A binder to this site on NirD, the small subunit of nitrite reductase from Silvimonas, faced a mixed chemical problem. Leucine, valine and proline side chains lay among histidines, charged groups and backbone amides, so covering the greasy patches meant accommodating their polar neighbours too.

Target sequence: MKQFQKICALHEIPSQGARVVNTDRQSQAIALFRTADDKVYALDDHCPHKGGALSHGLVFGGAVACPLHNFKVDLATGGAMAPEQGQVPCHTVEVRDGEVWLAVS

Starting nanobody sequence: QVKLEESGGGLVQAGRSLRLSCAASEHTGPIIWLGWFRQAPGKERESVAVIFLAGGITSYADSVKGRFTISRDNAKKTLYLQMNSLKPEDTAVYYCAAREYDGDYGPSWGQGTQVTVSS

Backbone model:
């Protein structure tokens, strides 16, 4: 059975931006991304290319571009977009009645 | 938080040029990236040209490569977009945006300036 934690209201995540979540159980911060159509995605806040914070990146469409070298990551899969390679761990997130819930395991 | 004011939009015939300006003020920290975005009627906002300052690189949308040039005058705190060889499909509201390092993890946006390209 998956456990969910209520993190914040949807409006507390900037449109085309991010909010960083730190948990006591992990050293790696998680970024919650809100796209222009108000979908929310959760990825580790770490660019696989050179380690920049994805939460500082450019959010557009279904992707975030790393702020250091425009390395693009698909928000739904965590995969680097071609021709780049790499993977960022994803986390399950749901929006329920305007609240953002993050799966904790 | 940075405030952004665009200018330079207008009505122009296809094949001609416009230069957009974006004046920046009141920022409190380093800028991570800044750029131009546009939104045509009935379409989602899209990136046009972005400067990623930490990496020192510039990215353009494929549809504008070779025609548009983004540039920055750091002394005047102004971002420019030179738009050459304009096409009717470039018609949109153009927005300037910037992301501060210590901001709310989202960009600051200007009010937008209309560019209309007639055939």
């Amino acid at each position: 059975m998956k456990q969910f934690q209520k993190i914040c209201a949807l409006h507390e995540i900037p449109s085309q931006g991010a909010r960083v979540v730190n948990t006591d159980r992990q050293s790696q911060a998680i970024a919650l991304f809100r796209t222009a159509d108000d979908k929310v995605y959760a990825l580790d806040d770490h660019c696989p290319h050179k380690g920049g914070a994805l939460s500082h990146g450019l959010v557009f469409g279904g992707a975030v571009a790393c702020p250091l070298h425009n390395f693009k990551v698909d928000l739904a899969t965590g995969g680097a977009m071609a021709p780049e390679q790499g993977q960022v761990p994803c986390h399950t997130v749901e929006v329920r009645d305007g609240e953002v819930w993050l799966a904790v395991s | 938080q940075v405030k952004l004011e665009e200018s330079g939009g207008g009505l122009v015939q296809a094949g001609r040029s416009l230069r957009l300006s974006c004046a920046a003020s009141e920022h409190t920290g380093p800028i991570i990236w800044l750029g131009w975005f546009r939104q045509a009627p009935g379409k989602e906002r899209e990136s046009v040209a972005v400067i990623f300052l930490a990496g020192g690189i510039t990215s353009y949308a494929d549809s504008v490569k070779g025609r548009f040039t983004i540039s920055r005058d750091n002394a005047k705190k102004t971002l420019y977009l030179q738009m050459n060889s304009l096409k009717p499909e470039d018609t949109a509201v153009y927005y300037c945006a910037a992301r501060e390092y210590d901001g709310d993890y989202g960009p600051s946006w200007g009010q937008g300036t209309q560019v209309t390209v007639s055939s």

Residues are numbered sequentially along each chain, not by an antibody scheme. All structures and outcomes here were predicted by computation, and none was tested in an experiment.

At the start, the binder's Trp33, Phe37, Val50 and Phe52 gathered around the target's Leu58. Its Ile32, Arg99, Tyr101 and Tyr105 met the target's His56, and Tyr105 also made a backbone-to-backbone hydrogen bond with the target's Ala18.

## I32H and G106M

Once this variant was adopted, the binder was predicted to hold the target far more loosely. In CDR1, Ile32 had rested against the target's His56, while Gly106 in CDR3 had grazed its Pro14 and Gly17. No reliable complex emerged, and neither the added polarity nor the added bulk could be singled out.

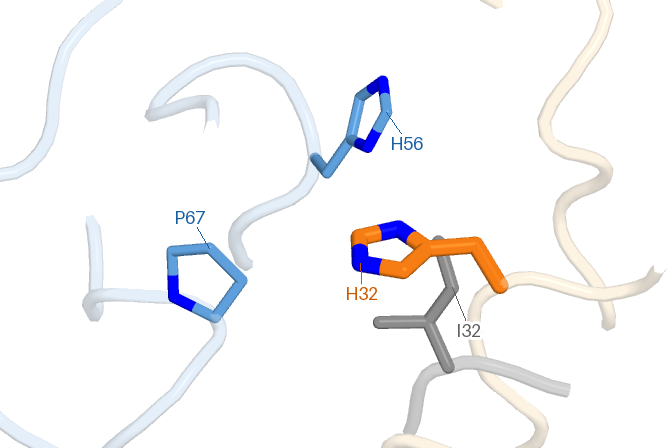
I32H beside the target's His56 and Pro67, with the old side chain gray, the new one orange and target residues blue. The close-ups each come from a single predicted structure, whose polar contacts are dashed; the discussion ignores those that don't recur across predictions.

## L34M

With L34M introduced, the nanobody became a much weaker binder in the prediction. Leu34 in CDR1 had no consistent contact with the target, and the variant could not be placed with confidence. The contacts offered no explanation.

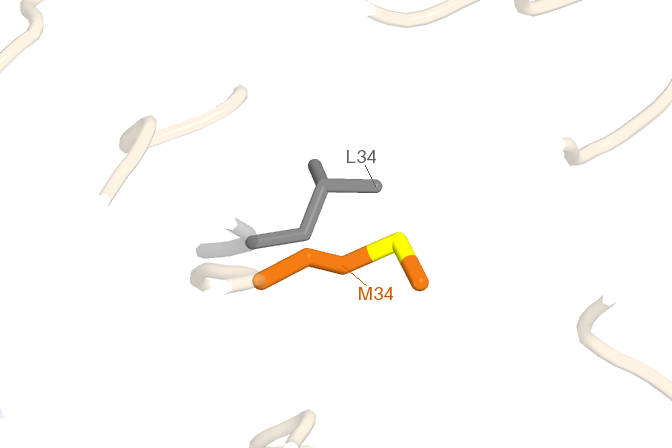
L34M, with no target residue near enough to draw.

## I57L and R99D

These changes were predicted to hurt binding badly. Ile57 in CDR2 had lain against the target's His69 and Asn70, and Arg99 in CDR3 against its His56. One mutation moved a side-chain branch and the other reversed a charge; either could have left the binding mode as uncertain as it became.

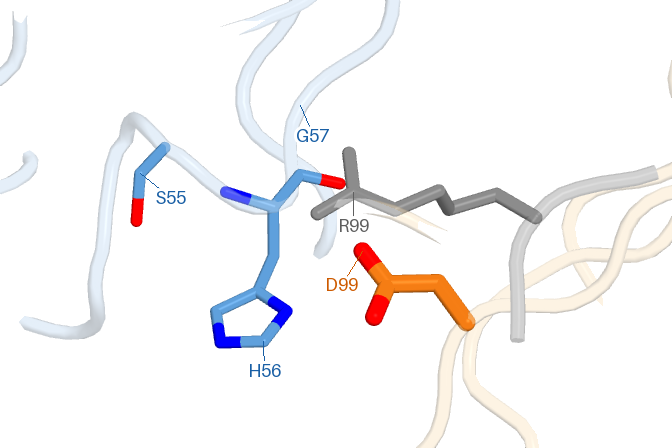
R99D near the target's Ser55, His56 and Gly57.

## P107N

P107N was a predicted regression from the best design so far, still the starting nanobody. Pro107 in CDR3 had only brushed the target's Ser15 and Gln16. Asparagine removed a ring that restrains the backbone, perhaps loosening the loop, but no dependable structure was available to show this.

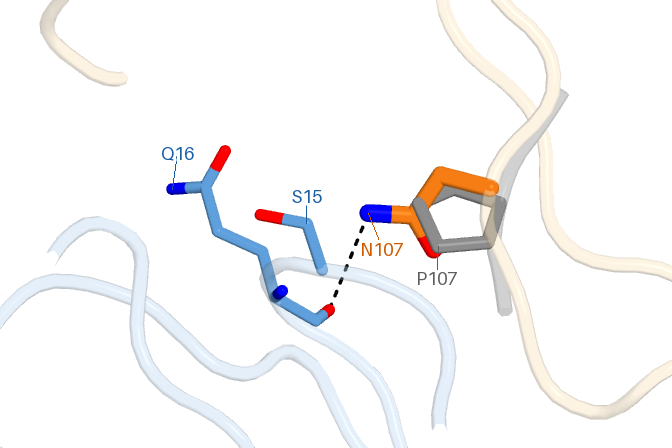
P107N near the target's Ser15 and Gln16.

## G55W

For G55W, the computed result was impaired binding. Gly55 in CDR2 had skimmed the target's Pro67, Leu68 and His69. A large indole might have crowded that loop, although the variant's placement was too uncertain to tell.

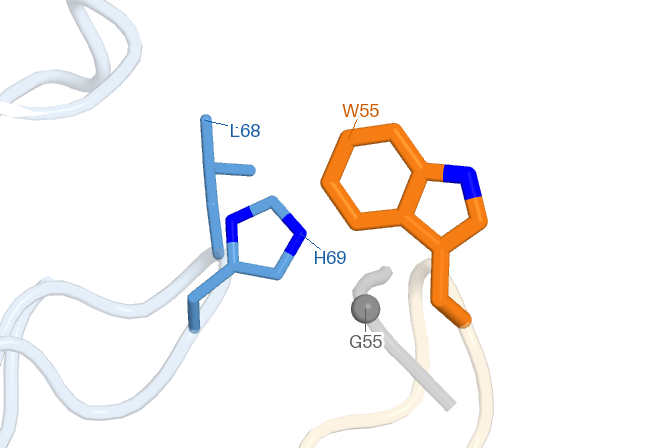
G55W near the target's Leu68 and His69.

## G106S

In mutant G106S, predicted binding was greatly diminished. Gly106 had made glancing contact with the target's Pro14 and Gly17, and even a small serine left no credible complex. As with the earlier methionine, CDR3 may have missed glycine's compactness or backbone freedom.

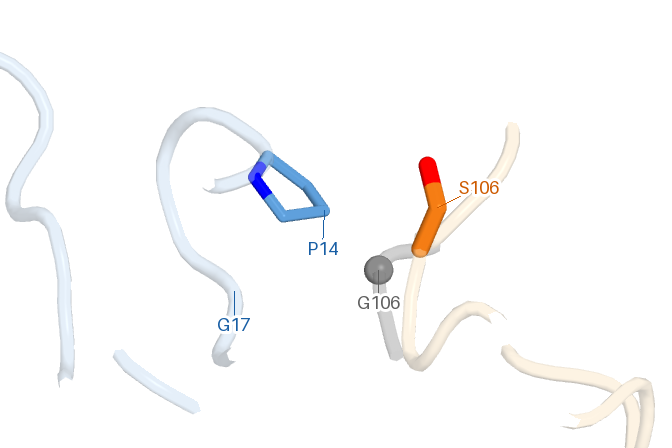
G106S near the target's Pro14 and Gly17.

## F52Y and Y105W

With these mutations adopted, the modelled binder held the target more loosely. Phe52 in CDR2 had touched the target's Leu58, Ala65, Pro67 and Asn70, and Tyr105 in CDR3 its Ala18, Val20 and His56. Both rings stayed aromatic but grew. The resulting arrangement was unreliable, and their effects could not be separated.

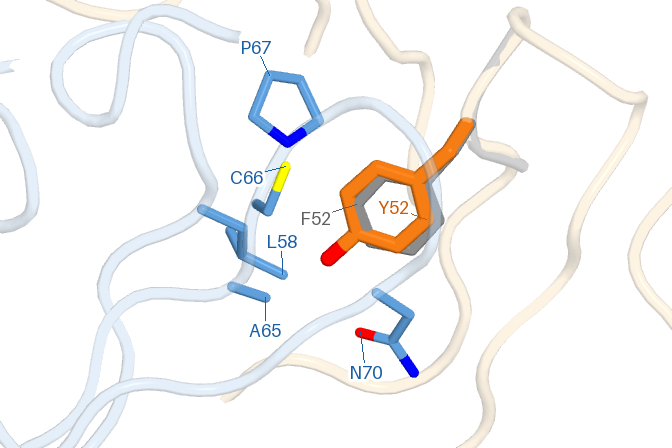
F52Y among the target's Leu58, Ala65, Cys66, Pro67 and Asn70.

## G55S

Once G55S was introduced, the nanobody became a weaker predicted binder. Serine, like tryptophan, gave no trustworthy complex where glycine had skirted the target's Pro67 to His69. With small and large replacements both losing, the binder's turn may have depended on backbone angles that glycine adopts easily.

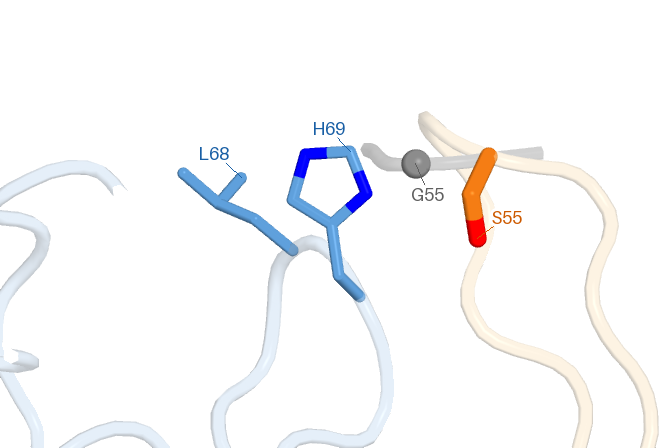
G55S near the target's Leu68 and His69.

## D104N

The D104N change was predicted to help binding, and it was carried forward. This CDR3 residue only grazed the target's Pro14 and Ala18 before and after, while the framework's Arg45 gained contact with the target's Phe60. Removing a negative charge near a nonpolar patch may have helped, but the local contacts did not explain the gain.

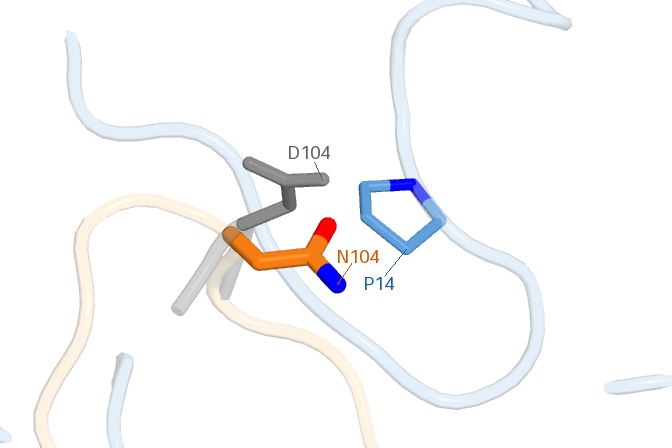
D104N beside the target's Pro14.

## P107L

P107L marked a large predicted regression from the best design so far, which now carried Asn104. Pro107 had been resting on the target's Gln16, and leucine left the binding mode unresolved. Together with the asparagine result, this suggested that proline suited the loop as it then sat.

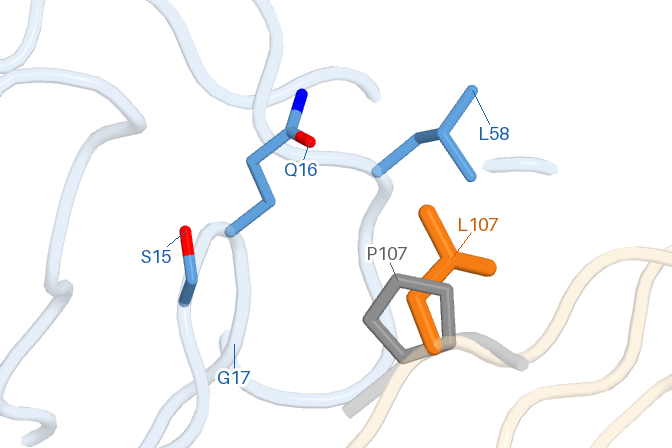
P107L near the target's Ser15, Gln16, Gly17 and Leu58.

## R99L

For R99L, the prediction was an improvement, and the mutation was kept. Arginine had hydrogen-bonded to the backbone of the target's Ser55 and lain against His56; leucine retained only the His56 contact.

The binder also shifted. Its Trp33 reached the target's Pro67, Ser47 bonded to that proline's backbone, and Glu44 formed a salt bridge with the target's Lys72. Its Phe37 left the target's Phe60, and Phe52 left Leu58 and Ala65. A smaller, uncharged side chain may have allowed a better overall fit.

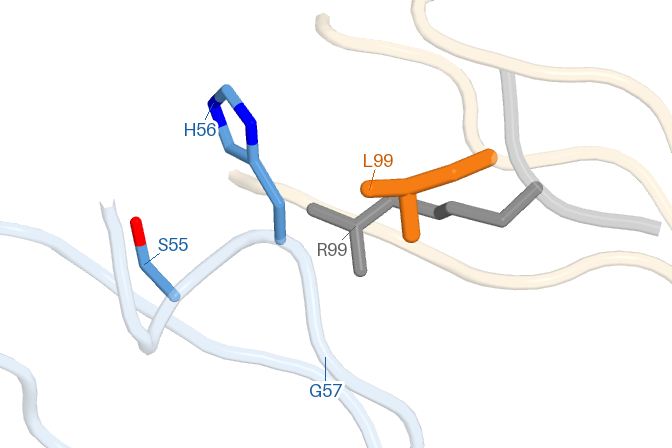
R99L near the target's Ser55, His56 and Gly57.

## N104D

In the N104D revertant, predicted binding was sharply diminished. Asn104 had by now been hydrogen-bonding to the backbone of the target's Glu12 and touching Pro14 and Arg19, whereas aspartate merely grazed Pro14. Elsewhere, the binder's Tyr105 gained contact with the target's Ala18, but Ser47 lost its bonds to Pro67 and Asn70, and Val50 left Pro67.

Asparagine's amide can donate a hydrogen bond to a backbone carbonyl, which a carboxylate cannot. That probably outweighed any attraction to the target's Arg19.

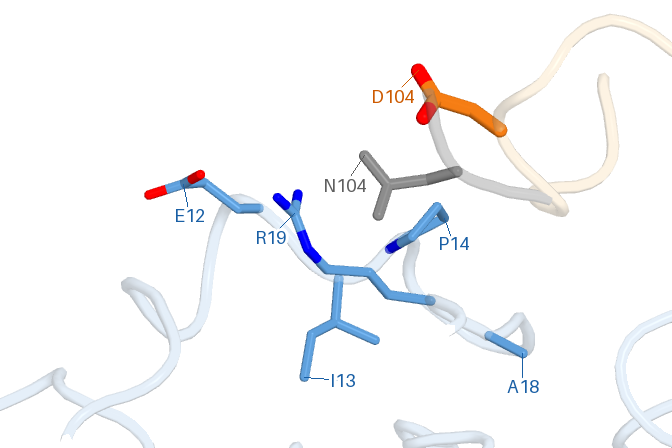
N104D among the target's Glu12, Ile13, Pro14, Ala18 and Arg19.

## L34M and P107L

Once this pair was adopted, the binder was predicted to hold the target more tightly, and both mutations stayed. Position 34 still had no consistent target contact, but Leu107 met the target's Leu58 where proline had touched Gln16. The binder's Tyr105 gained contact with the target's Ala18, while Ser47 lost its bonds to Pro67 and Asn70.

Each mutation had lost heavily alone, before R99L. The shifted binder may have brought a nonpolar partner within reach of position 107, though neither mutation was isolated in this setting.

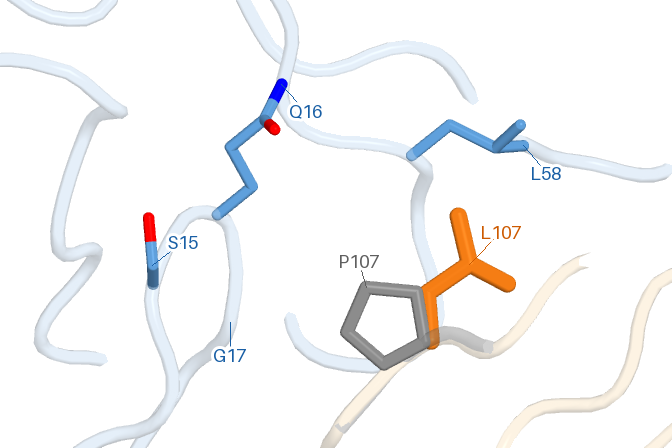
P107L beside the target's Ser15, Gln16, Gly17 and Leu58.

## S59V

With S59V introduced, the nanobody became a weaker binder in the model. Ser59 in CDR2 had touched the target's Leu68 and hydrogen-bonded to its backbone. Valine preserved the contact but had no hydroxyl for the bond, which probably accounted for the loss.

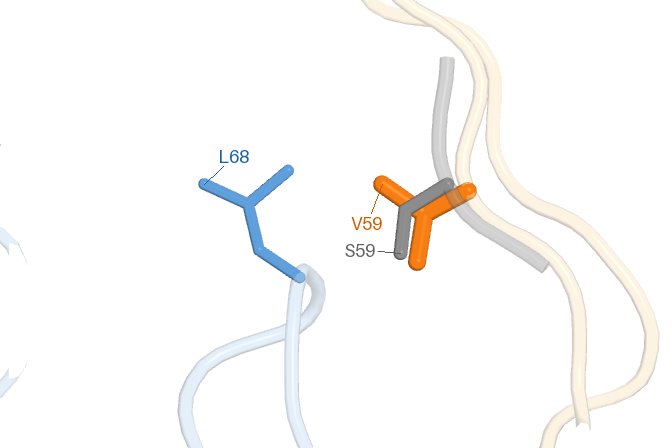
S59V beside the target's Leu68.

## F52L and L107W

These changes helped predicted binding and were both retained. Phe52 had lain against the target's His56, Pro67 and Leu68, but Leu52 made no lasting contact. Trp107 kept the contact with the target's Leu58, added Pro67 and hydrogen-bonded to the backbone at His56 and Gly57.

The binder's Trp33 exchanged a bond to the backbone of the target's His56 for one to its side chain, settling against His56 and Leu68 and leaving Leu58. The binder's Ile32 also left His56. An indole offers both a broad face and a hydrogen-bond donor, which plausibly suited position 107, but the credit belonged to the pair.

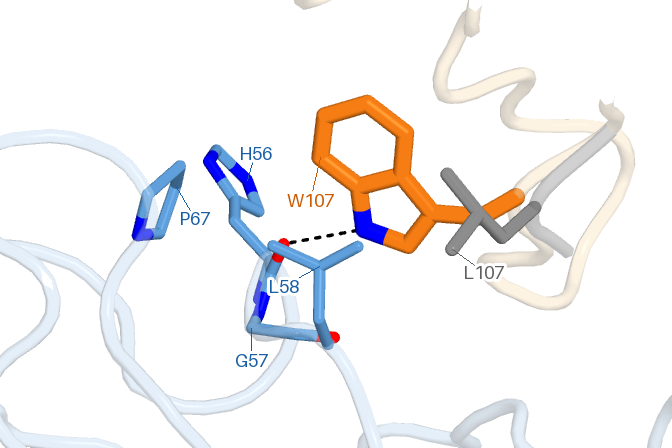
L107W among the target's His56, Gly57, Leu58 and Pro67.

## L99Y

L99Y was a large predicted regression from the best design so far. Tyrosine kept leucine's contact with the target's His56, added Gly17 and bonded to the Ser55 backbone. However, the binder shifted, undoing Trp33's new contacts with the target's His56 side chain and Leu68. Trp33 returned to Leu58 and the His56 backbone, and Ile32 to His56. As with arginine, a longer side chain reaching Ser55 seemed to impose a poorer fit.

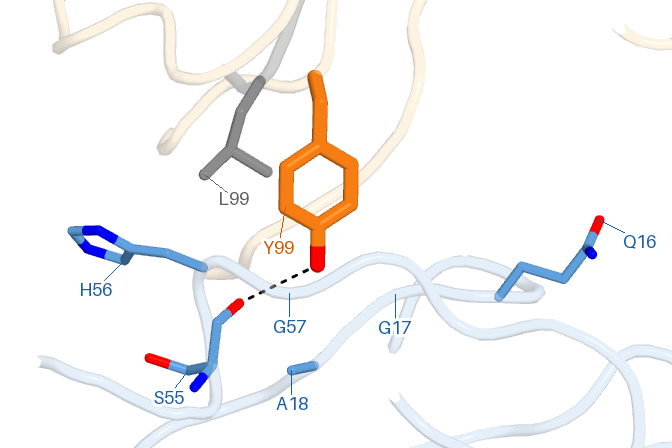
L99Y among the target's Gln16, Gly17, Ala18, Ser55, His56 and Gly57.

## What the predictions favored

The best design overall carried L34M, F52L, R99L, D104N and P107W. It had a confidently modelled interface and was predicted to bind far better than the start.

Final sequence: QVKLEESGGGLVQAGRSLRLSCAASEHTGPIIWMGWFRQAPGKERESVAVILLAGGITSYADSVKGRFTISRDNAKKTLYLQMNSLKPEDTAVYYCAALEYDGNYGWSWGQGTQVTVSS

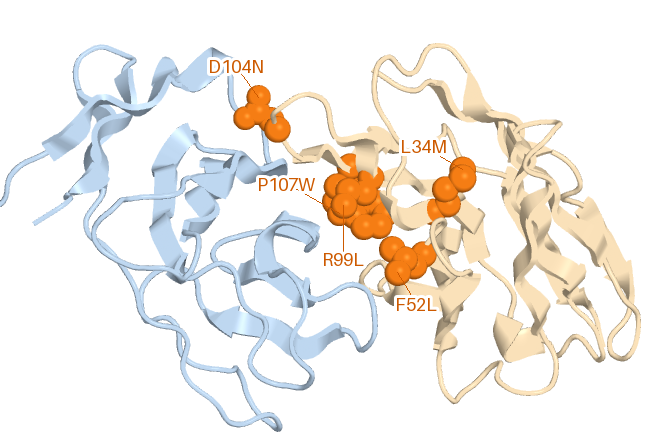
The final complex, with the target pale blue, the binder pale orange and side chains changed from the start as orange spheres.

The predictions favored nonpolar cover for the target's Leu58, supplied by the binder's Phe37, Trp107 and Trp109. Around the target's His56 and Pro67, they favored Trp33 and Trp107, whose rings combined packing with hydrogen bonding, and a modest aliphatic Leu99 against His56. The binder's Tyr105 paired with the backbone of the target's Ala18 and covered Val20, Ser55 and His56.

Two polar positions completed the interface: a neutral amide at binder position 104 for the target's Glu12 backbone and Arg19, and a small hydroxyl at 59 for its Leu68 backbone. The predictions disfavored aspartate at 104, valine at 59 and long, polar side chains at 99. Replacing the binder's Gly55 or Gly106 was also unfavorable, although this was tried only on the starting design.